Biochemist: A phenylalanine stands out among the strands and loops of this site, on an acyl-CoA thioesterase from Planctomycetia, possibly a single domain of it. The binder is a helical miniprotein of 73 residues.

The target's sequence is: MKGVKMLTHRVQLRIFDTDMLGHCHHLGPAMWFEEARNEIFEIFDPEMSREGWNLILVRMELDFKERIQFTQREIEVRTWISHLGRSSLHVSHGAYLKDGTCAALGGVAMVYFDFKAQKPMVIPESIREKLLQHLDENCPYRLRSEK

The binder starts as: MSEEEREKIIREALKNLREALEDMKEDGFTEEDLYNFMMIYVMIVAEKNGFTDEEAEELQKKMEEVREEVVRQ

Computed backbone of the complex, before any changes:
């Protein structure tokens, strides 16, 4: 099957995610983005074992664009690999309302690390090939970088 | 654990740290990112090998020297 640069996930808004005015808690996007990254983690470890992910998160960025109301019912989380290095990657996300409005953007910077051997690792070519299918350097959010 | 074995663990950890930090710097990671990774790595090595607080502090000092060298390159 052909790869798709953008991964998508649907999140149903829950009343427990909102305050008394019906607005989603500001931590909502961070949690939705974390769950959306599971598809990326599965590339590193198809069994989704606790030791098989082999990633250390070194930075997270989150930018709020619009308030999200419970009455909007559903959020689409879009996910891209925004940078792919030798031993590292950036994963970026956006939270979108049904009308296409971007409500939040963000991402994480991670390093590939072998927890059994206790050392950083170069991303294996087999994993890199799968990650490249989702690489989009033109995606809507890029993490801060010194390059 | 013998002192010889501990020193070998530290030497390998410092080598691995340098390689990782150099890769991260080449990939455009910030100095703060390099520091955060180093601190996480100190904890991982110390916990797995049962280092005392004093041994972990020694490891951290040596790792900080490596980080500073990589940043200055």
């Amino acid at each position: 099957m052909k790869g798709v640069k953008m991964l998508t996930h649907r999140v149903q808004l829950r009343i427990f995610d909102t305050d008394m005015l019906g607005h989603c808690h500001h931590l909502g996007p961070a949690m939705w983005f974390e769950e959306a990254r599971n598809e990326i983690f599965e590339i590193f470890d198809p069994e989704m074992s606790r030791e098989g992910w082999n990633l250390i998160l070194v930075r997270m960025e989150l930018d709020f664009k619009e308030r999200i109301q419970f009455t909007q019912r559903e959020i689409e989380v879009r996910t891209w690999i925004s940078h792919l290095g030798r031993s590292s990657l950036h994963v970026s996300h956006g939270a979108y309302l049904k009308d296409g409005t971007c409500a939040a953007l963000g991402g994480v910077a991670m390093v590939y690390f072998d927890f059994k051997a206790q050392k950083p690792m170069v991303i294996p070519e087999s994993i890199r090939e799968k990650l490249l299918q989702h690489l989009d350097e033109n995606c809507p959010y890029r993490l801060r970088s010194e390059k | 654990m013998s002192e010889e074995e501990r020193e070998k663990i530290i030497r390998e950890a410092l080598k691995n740290l340098r390689e990782a930090l150099e890769d991260m710097k080449e990939d455009g990671f910030t100095e703060e990112d390099l520091y955060n990774f180093m601190m996480i790595y100190v904890m991982i090595v110390a916990e797995k090998n049962g280092f005392t607080d004093e041994e972990a502090e020694e490891l951290q000092k040596k790792m900080e020297e490596v980080r500073e060298e990589v940043v200055r390159q």

How should I read the effects of editing the binder?

Structural biologist: As predictions. Every structure and outcome here comes from calculation rather than experiment. Each mutant is built on the current lead, the best design so far, and compared with it.

Biochemist: What does Asp33 to Ile do, in the second helix?

Structural biologist: It underperforms in silico. Asp33 forms a salt bridge with the target's Arg59, which isoleucine cannot do. That loss may be the cause, though the mutant has no reliable placement on the target.

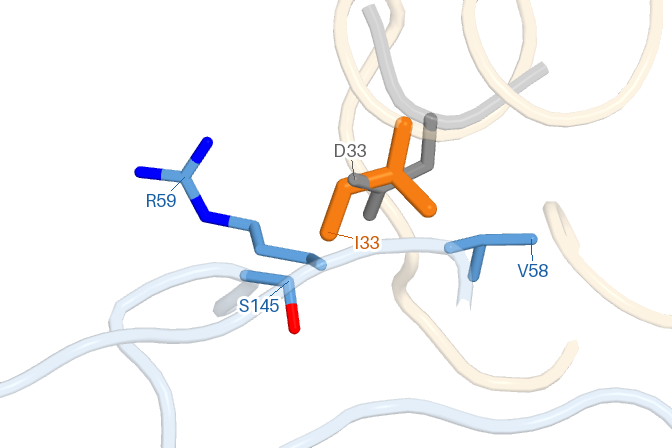
Asp33 to Ile, with the old side chain gray, the new one orange, and target residues Val58, Arg59 and Ser145 blue. The close-ups each come from a single predicted structure, whose polar contacts are dashed; the text counts only contacts that most of the models share.

Biochemist: And Asp23 to Ser, in the first helix?

Structural biologist: Predicted affinity is about unchanged, so the current lead stays. Serine gives up a salt bridge to target Arg86 and a hydrogen bond to Ser87, but the binder's Glu26 now pairs with that arginine, perhaps compensating.

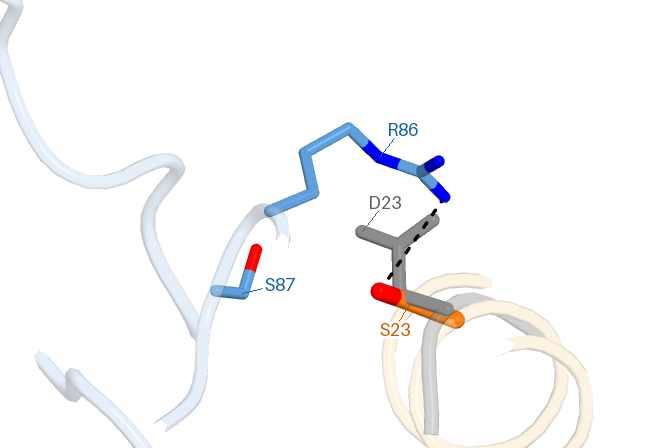
Asp23 to Ser, with target Arg86 and Ser87.

Biochemist: What about Ala13 to Leu with Tyr41 to Phe, one in each helix?

Structural biologist: The modelled interface improves, and both edits are carried forward. Leu13 reaches target Gln118, where alanine had no lasting contact. Phe41 stays against target Phe113 but loses tyrosine's packing with Gln118 and Pro120 and its hydrogen bond to the Gln118 backbone, which the binder's Asn16 now supplies. Neither edit can be credited alone.

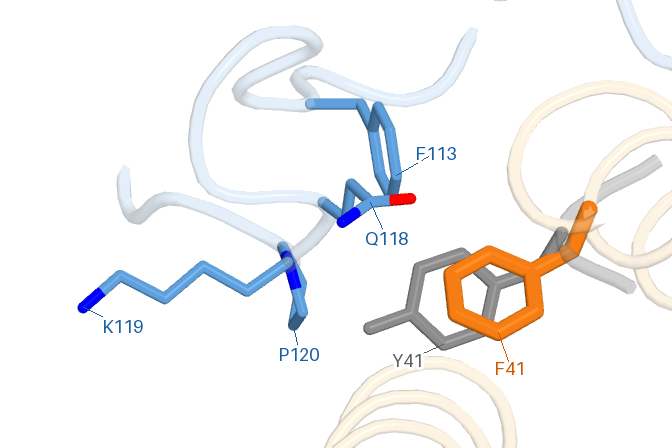
Tyr41 to Phe, with target Phe113, Gln118, Lys119 and Pro120.

Biochemist: Asn16 to Leu together with Asn49 to Arg?

Structural biologist: This pair is expected to reduce affinity. The asparagines, on different helices, both hydrogen-bond to target Gln118. Leucine's side chain cannot, and arginine is much longer, but the mutant's position is too uncertain to show what gives way.

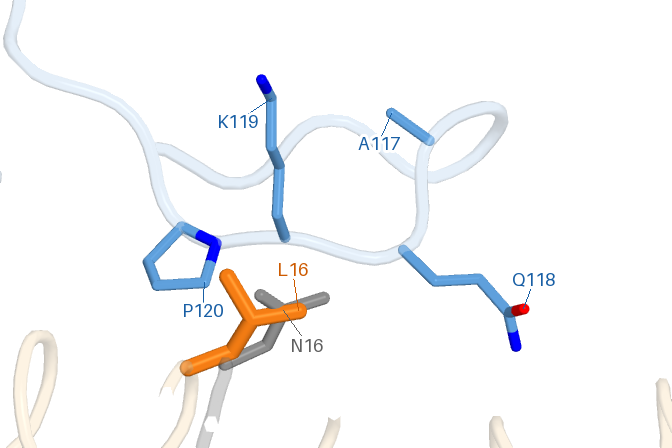
Asn16 to Leu, with target Ala117, Gln118 and Lys119.

Biochemist: How about Glu26 to Asp, late in the first helix?

Structural biologist: It performs about equally in silico and is not kept. The hydrogen bond to target Lys147 comes from the binder's backbone, and it survives the shorter side chain.

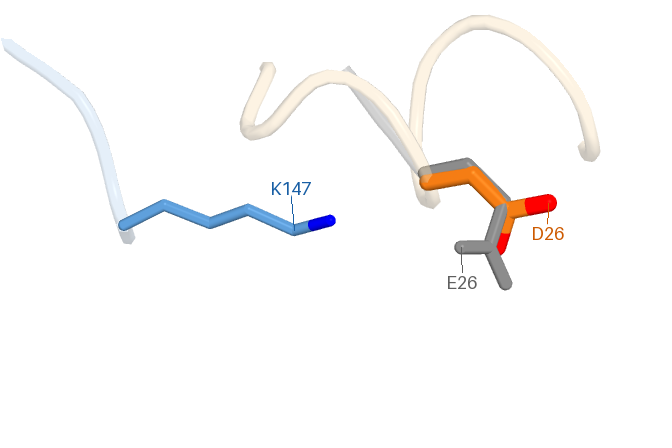
Glu26 to Asp, with target Lys147.

Biochemist: And Phe29 to Met, in the loop between those helices?

Structural biologist: The modelled interface improves greatly, making this the current lead. Phenylalanine rested against target Ser88 and Ala109; methionine lies against Ser88 and Val111. The binder's Asp27 also gains hydrogen bonds to target His83 and Ser87 and packs against Gly85. A flexible chain replacing a rigid ring may let that whole stretch settle closer.

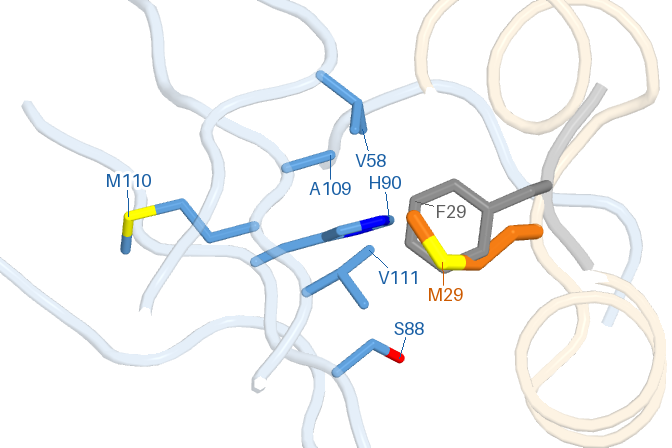
Phe29 to Met, with target Ser88, Ala109 and Val111.

Biochemist: What happens with Lys25 to Pro?

Structural biologist: It underperforms badly in silico, with no dependable bound arrangement. Lys25 has no persistent target contact, so the likely problem is the fold: proline lacks the amide hydrogen that the first helix needs.

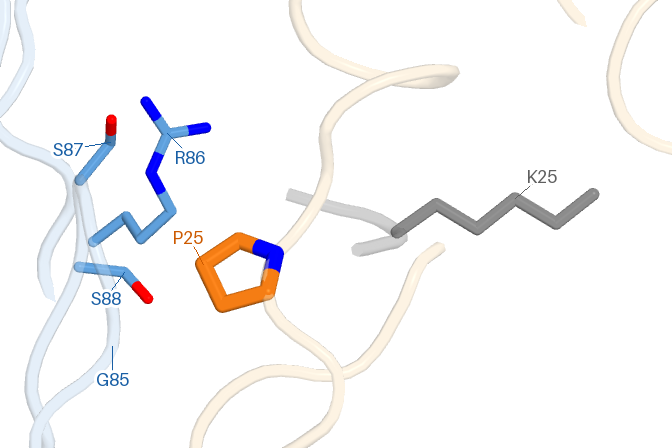
Lys25 to Pro, overlaid on the earlier design's pose, with target Gly85 through Ser88.

Biochemist: Phe41 to Gln?

Structural biologist: That is expected to reduce affinity sharply. Glutamine still touches target Phe113, but a polar amide is probably a poor partner for that ring. The binder's Val45 and Asn49 also lose their respective packing and hydrogen bond with target Gln118.

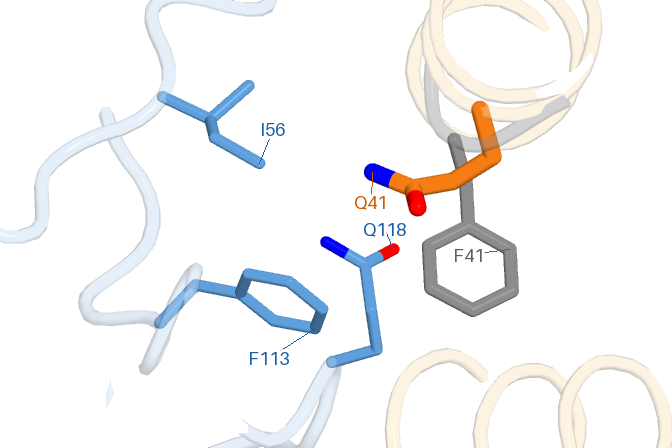
Phe41 to Gln, with target Ile56, Phe113 and Gln118.

Biochemist: What does Glu26 to Phe give?

Structural biologist: The modelled interface deteriorates severely, and the binder's placement becomes uncertain. Glu26 holds no stable target contact in the current lead, so the contacts don't explain this.

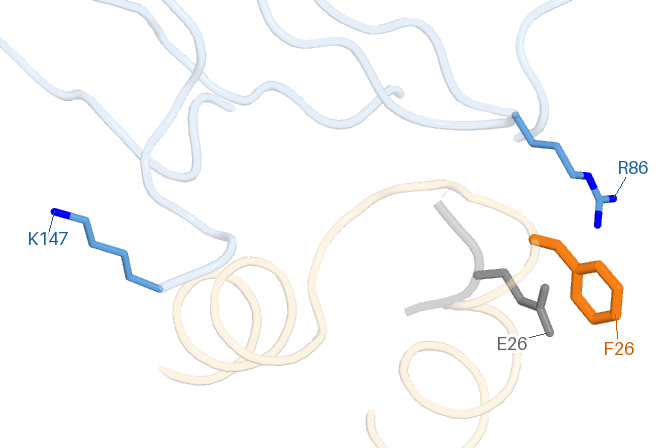
Glu26 to Phe, with target Arg86 and Lys147.

Biochemist: And Asp27 to Ala, at the end of the first helix?

Structural biologist: It underperforms by a wide margin in silico. Aspartate hydrogen-bonds to the target's backbone at Arg86, Ser87 and Ser88, and to the Ser88 side chain. A carboxylate suits such a cluster of donors. Alanine retains only its own backbone's bond to target His83, which probably explains the drop.

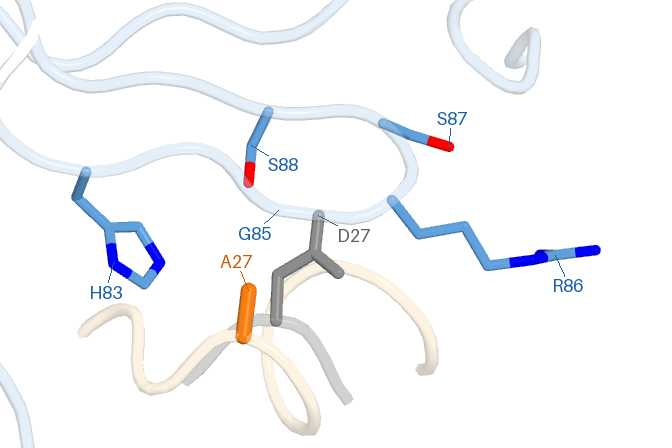
Asp27 to Ala, with target His83 and Gly85 through Ser88.

Biochemist: How does Leu13 to Phe fare?

Structural biologist: It is expected to reduce affinity. Either side chain touches target Gln118, but the ring may crowd its neighbours: the binder's Val45 leaves Gln118, and its Lys48 loses a hydrogen bond to the backbone of target Lys116.

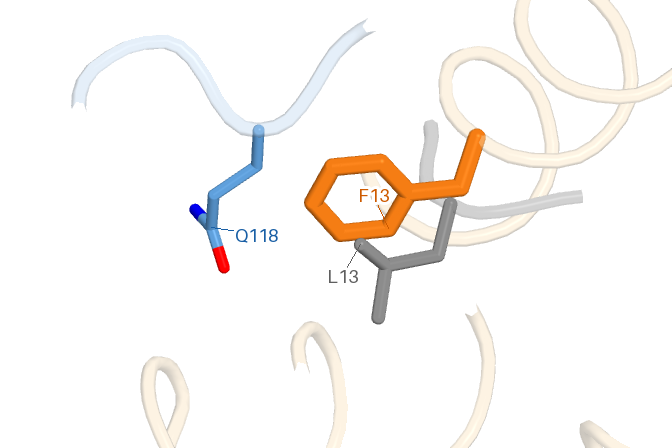
Leu13 to Phe, with target Gln118.

Biochemist: Ala20 to Phe combined with Asp33 to Leu?

Structural biologist: The modelled interface deteriorates greatly, leaving no trustworthy pose. Ala20, in the first helix, sits against target Pro120, where a ring may not fit, and leucine cannot replace the salt bridge to target Arg59. Either edit or both could be responsible.

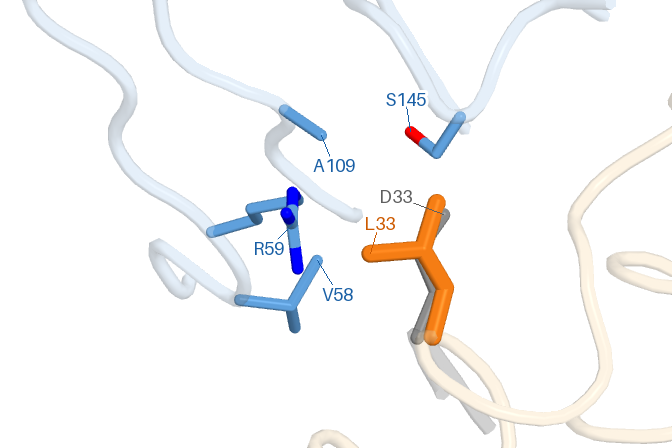
Asp33 to Leu, with target Val58, Arg59 and Ala109.

Biochemist: What about Gly28 to Lys in the loop, with Phe37 to Met in the second helix?

Structural biologist: This mutant underperforms in silico. Glycine's backbone hydrogen bond with target Glu146 disappears, and lysine only grazes Ser145. Methionine keeps the ring's contacts with target Ile56, Val58 and Phe113 but misses Val111. The effects cannot be separated.

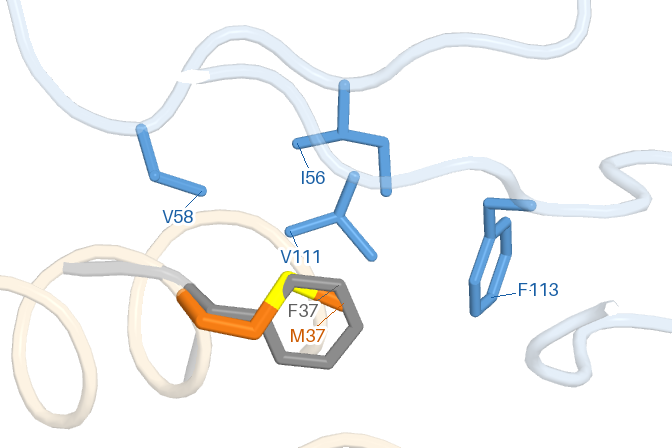
Phe37 to Met, with target Ile56, Val58, Val111 and Phe113.

Biochemist: And Phe37 to Ala by itself?

Structural biologist: It is expected to reduce affinity greatly. The ring spans the target's hydrophobic patch of Ile56, Val58, Val111 and Phe113. Alanine hardly reaches Val58, presumably leaving a hollow in the interface.

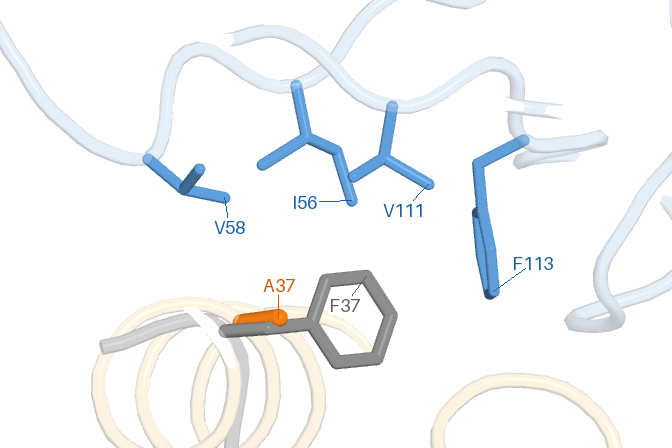
Phe37 to Ala, with target Ile56, Val58, Val111 and Phe113.

Biochemist: What does Ala20 to Gly do?

Structural biologist: It outperforms the current lead in silico and replaces it. Glycine only brushes target Pro120, where alanine packed, but the binder's Met24 and Phe37 now both reach that proline. Removing the methyl may allow a closer approach, apparently outweighing the loss of binder Lys48's hydrogen bond to target Lys116.

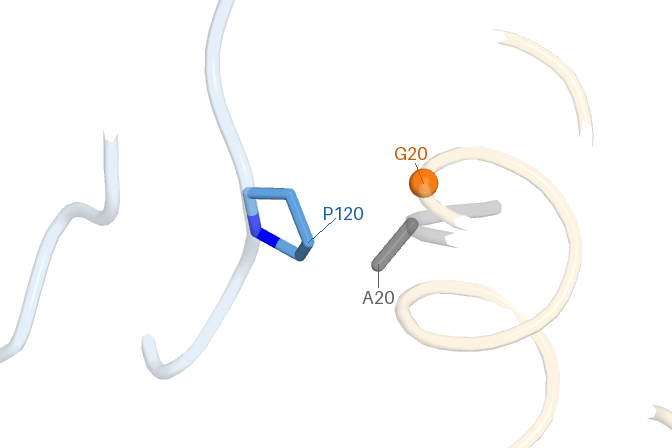
Ala20 to Gly, with target Pro120.

Biochemist: Asp33 to Trp?

Structural biologist: The modelled interface deteriorates markedly. Tryptophan lies against target Arg59, His90, Ala109 and Leu143, but the salt bridge is gone, and the binder's loop loses contacts with target Ser88, Ser145 and Glu146. The new packing seems unable to repay those losses.

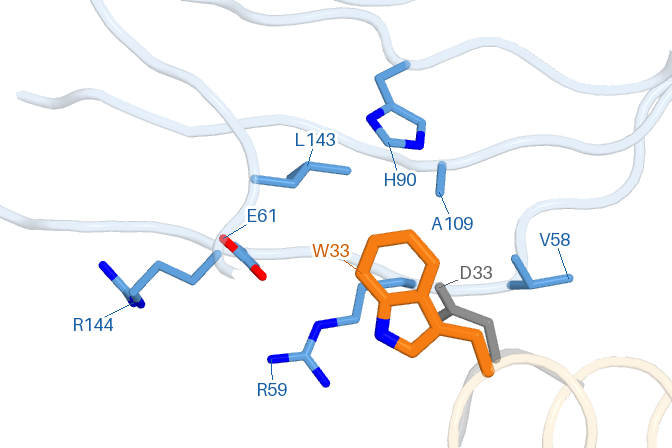
Asp33 to Trp, with target Arg59, His90, Ala109 and Leu143.

Biochemist: How about Asp27 to Lys with Lys48 to Arg?

Structural biologist: Together they underperform heavily in silico, and the mutant cannot be placed reliably. Lys48, in the second helix, rests on target Gln118, and arginine preserves its charge. Reversing the charge of Asp27 within its hydrogen-bond network seems the likelier cause, given the alanine result, though this pair doesn't isolate it.

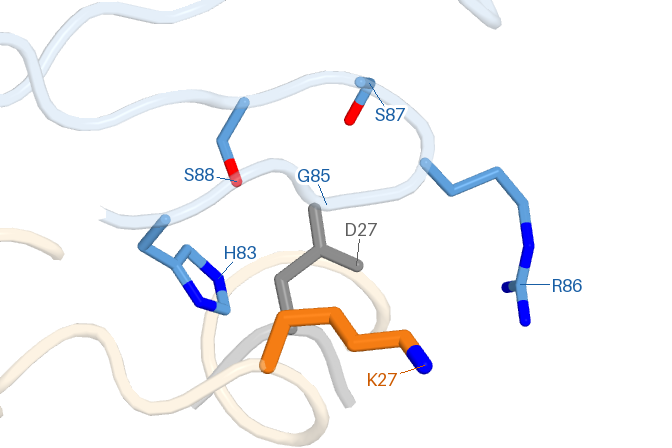
Asp27 to Lys, with target His83 and Gly85 through Ser88.

Biochemist: And Phe37 to Ile?

Structural biologist: That is expected to reduce affinity steeply. Isoleucine keeps target Val58 and Val111 but loses Ile56, Phe113 and Pro120, and the binder's Asn36 loses its hydrogen bond to the Val58 backbone. Being hydrophobic seems insufficient without the ring's reach.

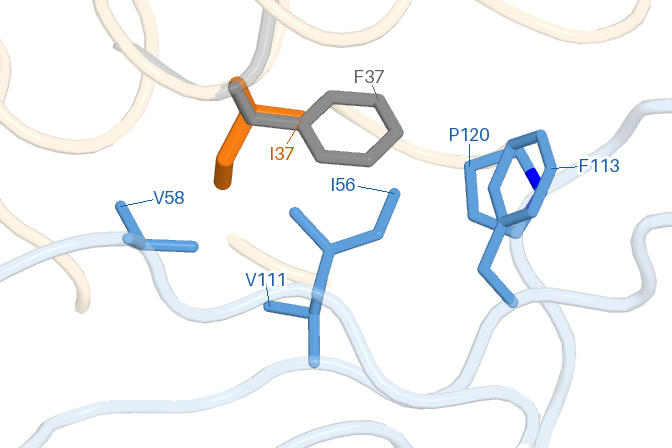
Phe37 to Ile, with target Ile56, Val58, Val111, Phe113 and Pro120.

Biochemist: Which design comes out best overall?

Structural biologist: The one carrying Ala13 to Leu, Ala20 to Gly, Phe29 to Met and Tyr41 to Phe. It far outperforms the starting design in silico, and its interface is predicted with confidence.

Its sequence is: MSEEEREKIIRELLKNLREGLEDMKEDGMTEEDLYNFMMIFVMIVAEKNGFTDEEAEELQKKMEEVREEVVRQ

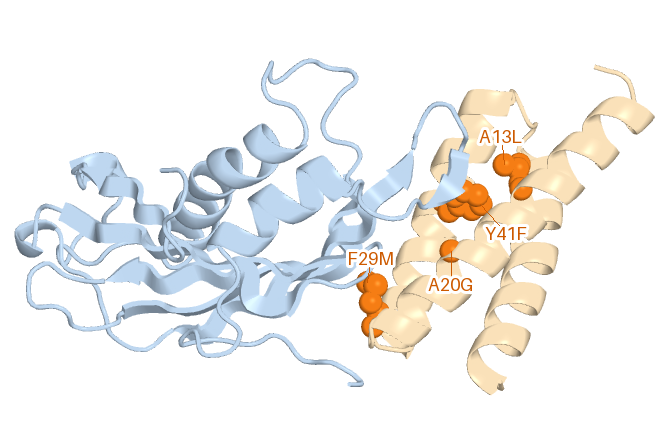
The whole final complex, with the target pale blue, the binder pale orange, and side chains that differ from the start as orange spheres.

Biochemist: So what does this target want from a binder?

Structural biologist: The predictions favor a hydrophobic centre with acidic anchors. The binder's Phe37 covers target Ile56, Val58, Val111, Phe113 and Pro120, with binder Phe41 alongside. Of the binder's anchors, Asp27 hydrogen-bonds to the target from Arg86 to Ser88, and Asp33 pairs with target Arg59.

Around these, they favor a close fit: flexible methionine at binder position 29, glycine at 20 facing target Pro120, and leucine over phenylalanine at 13 beside target Gln118. Serine at 23 and aspartate at 26 appear tolerated, at least in the earlier designs. They disfavor replacing either anchor, a smaller side chain at 37, glutamine at 41, phenylalanine at 26, and proline at 25 within the first helix.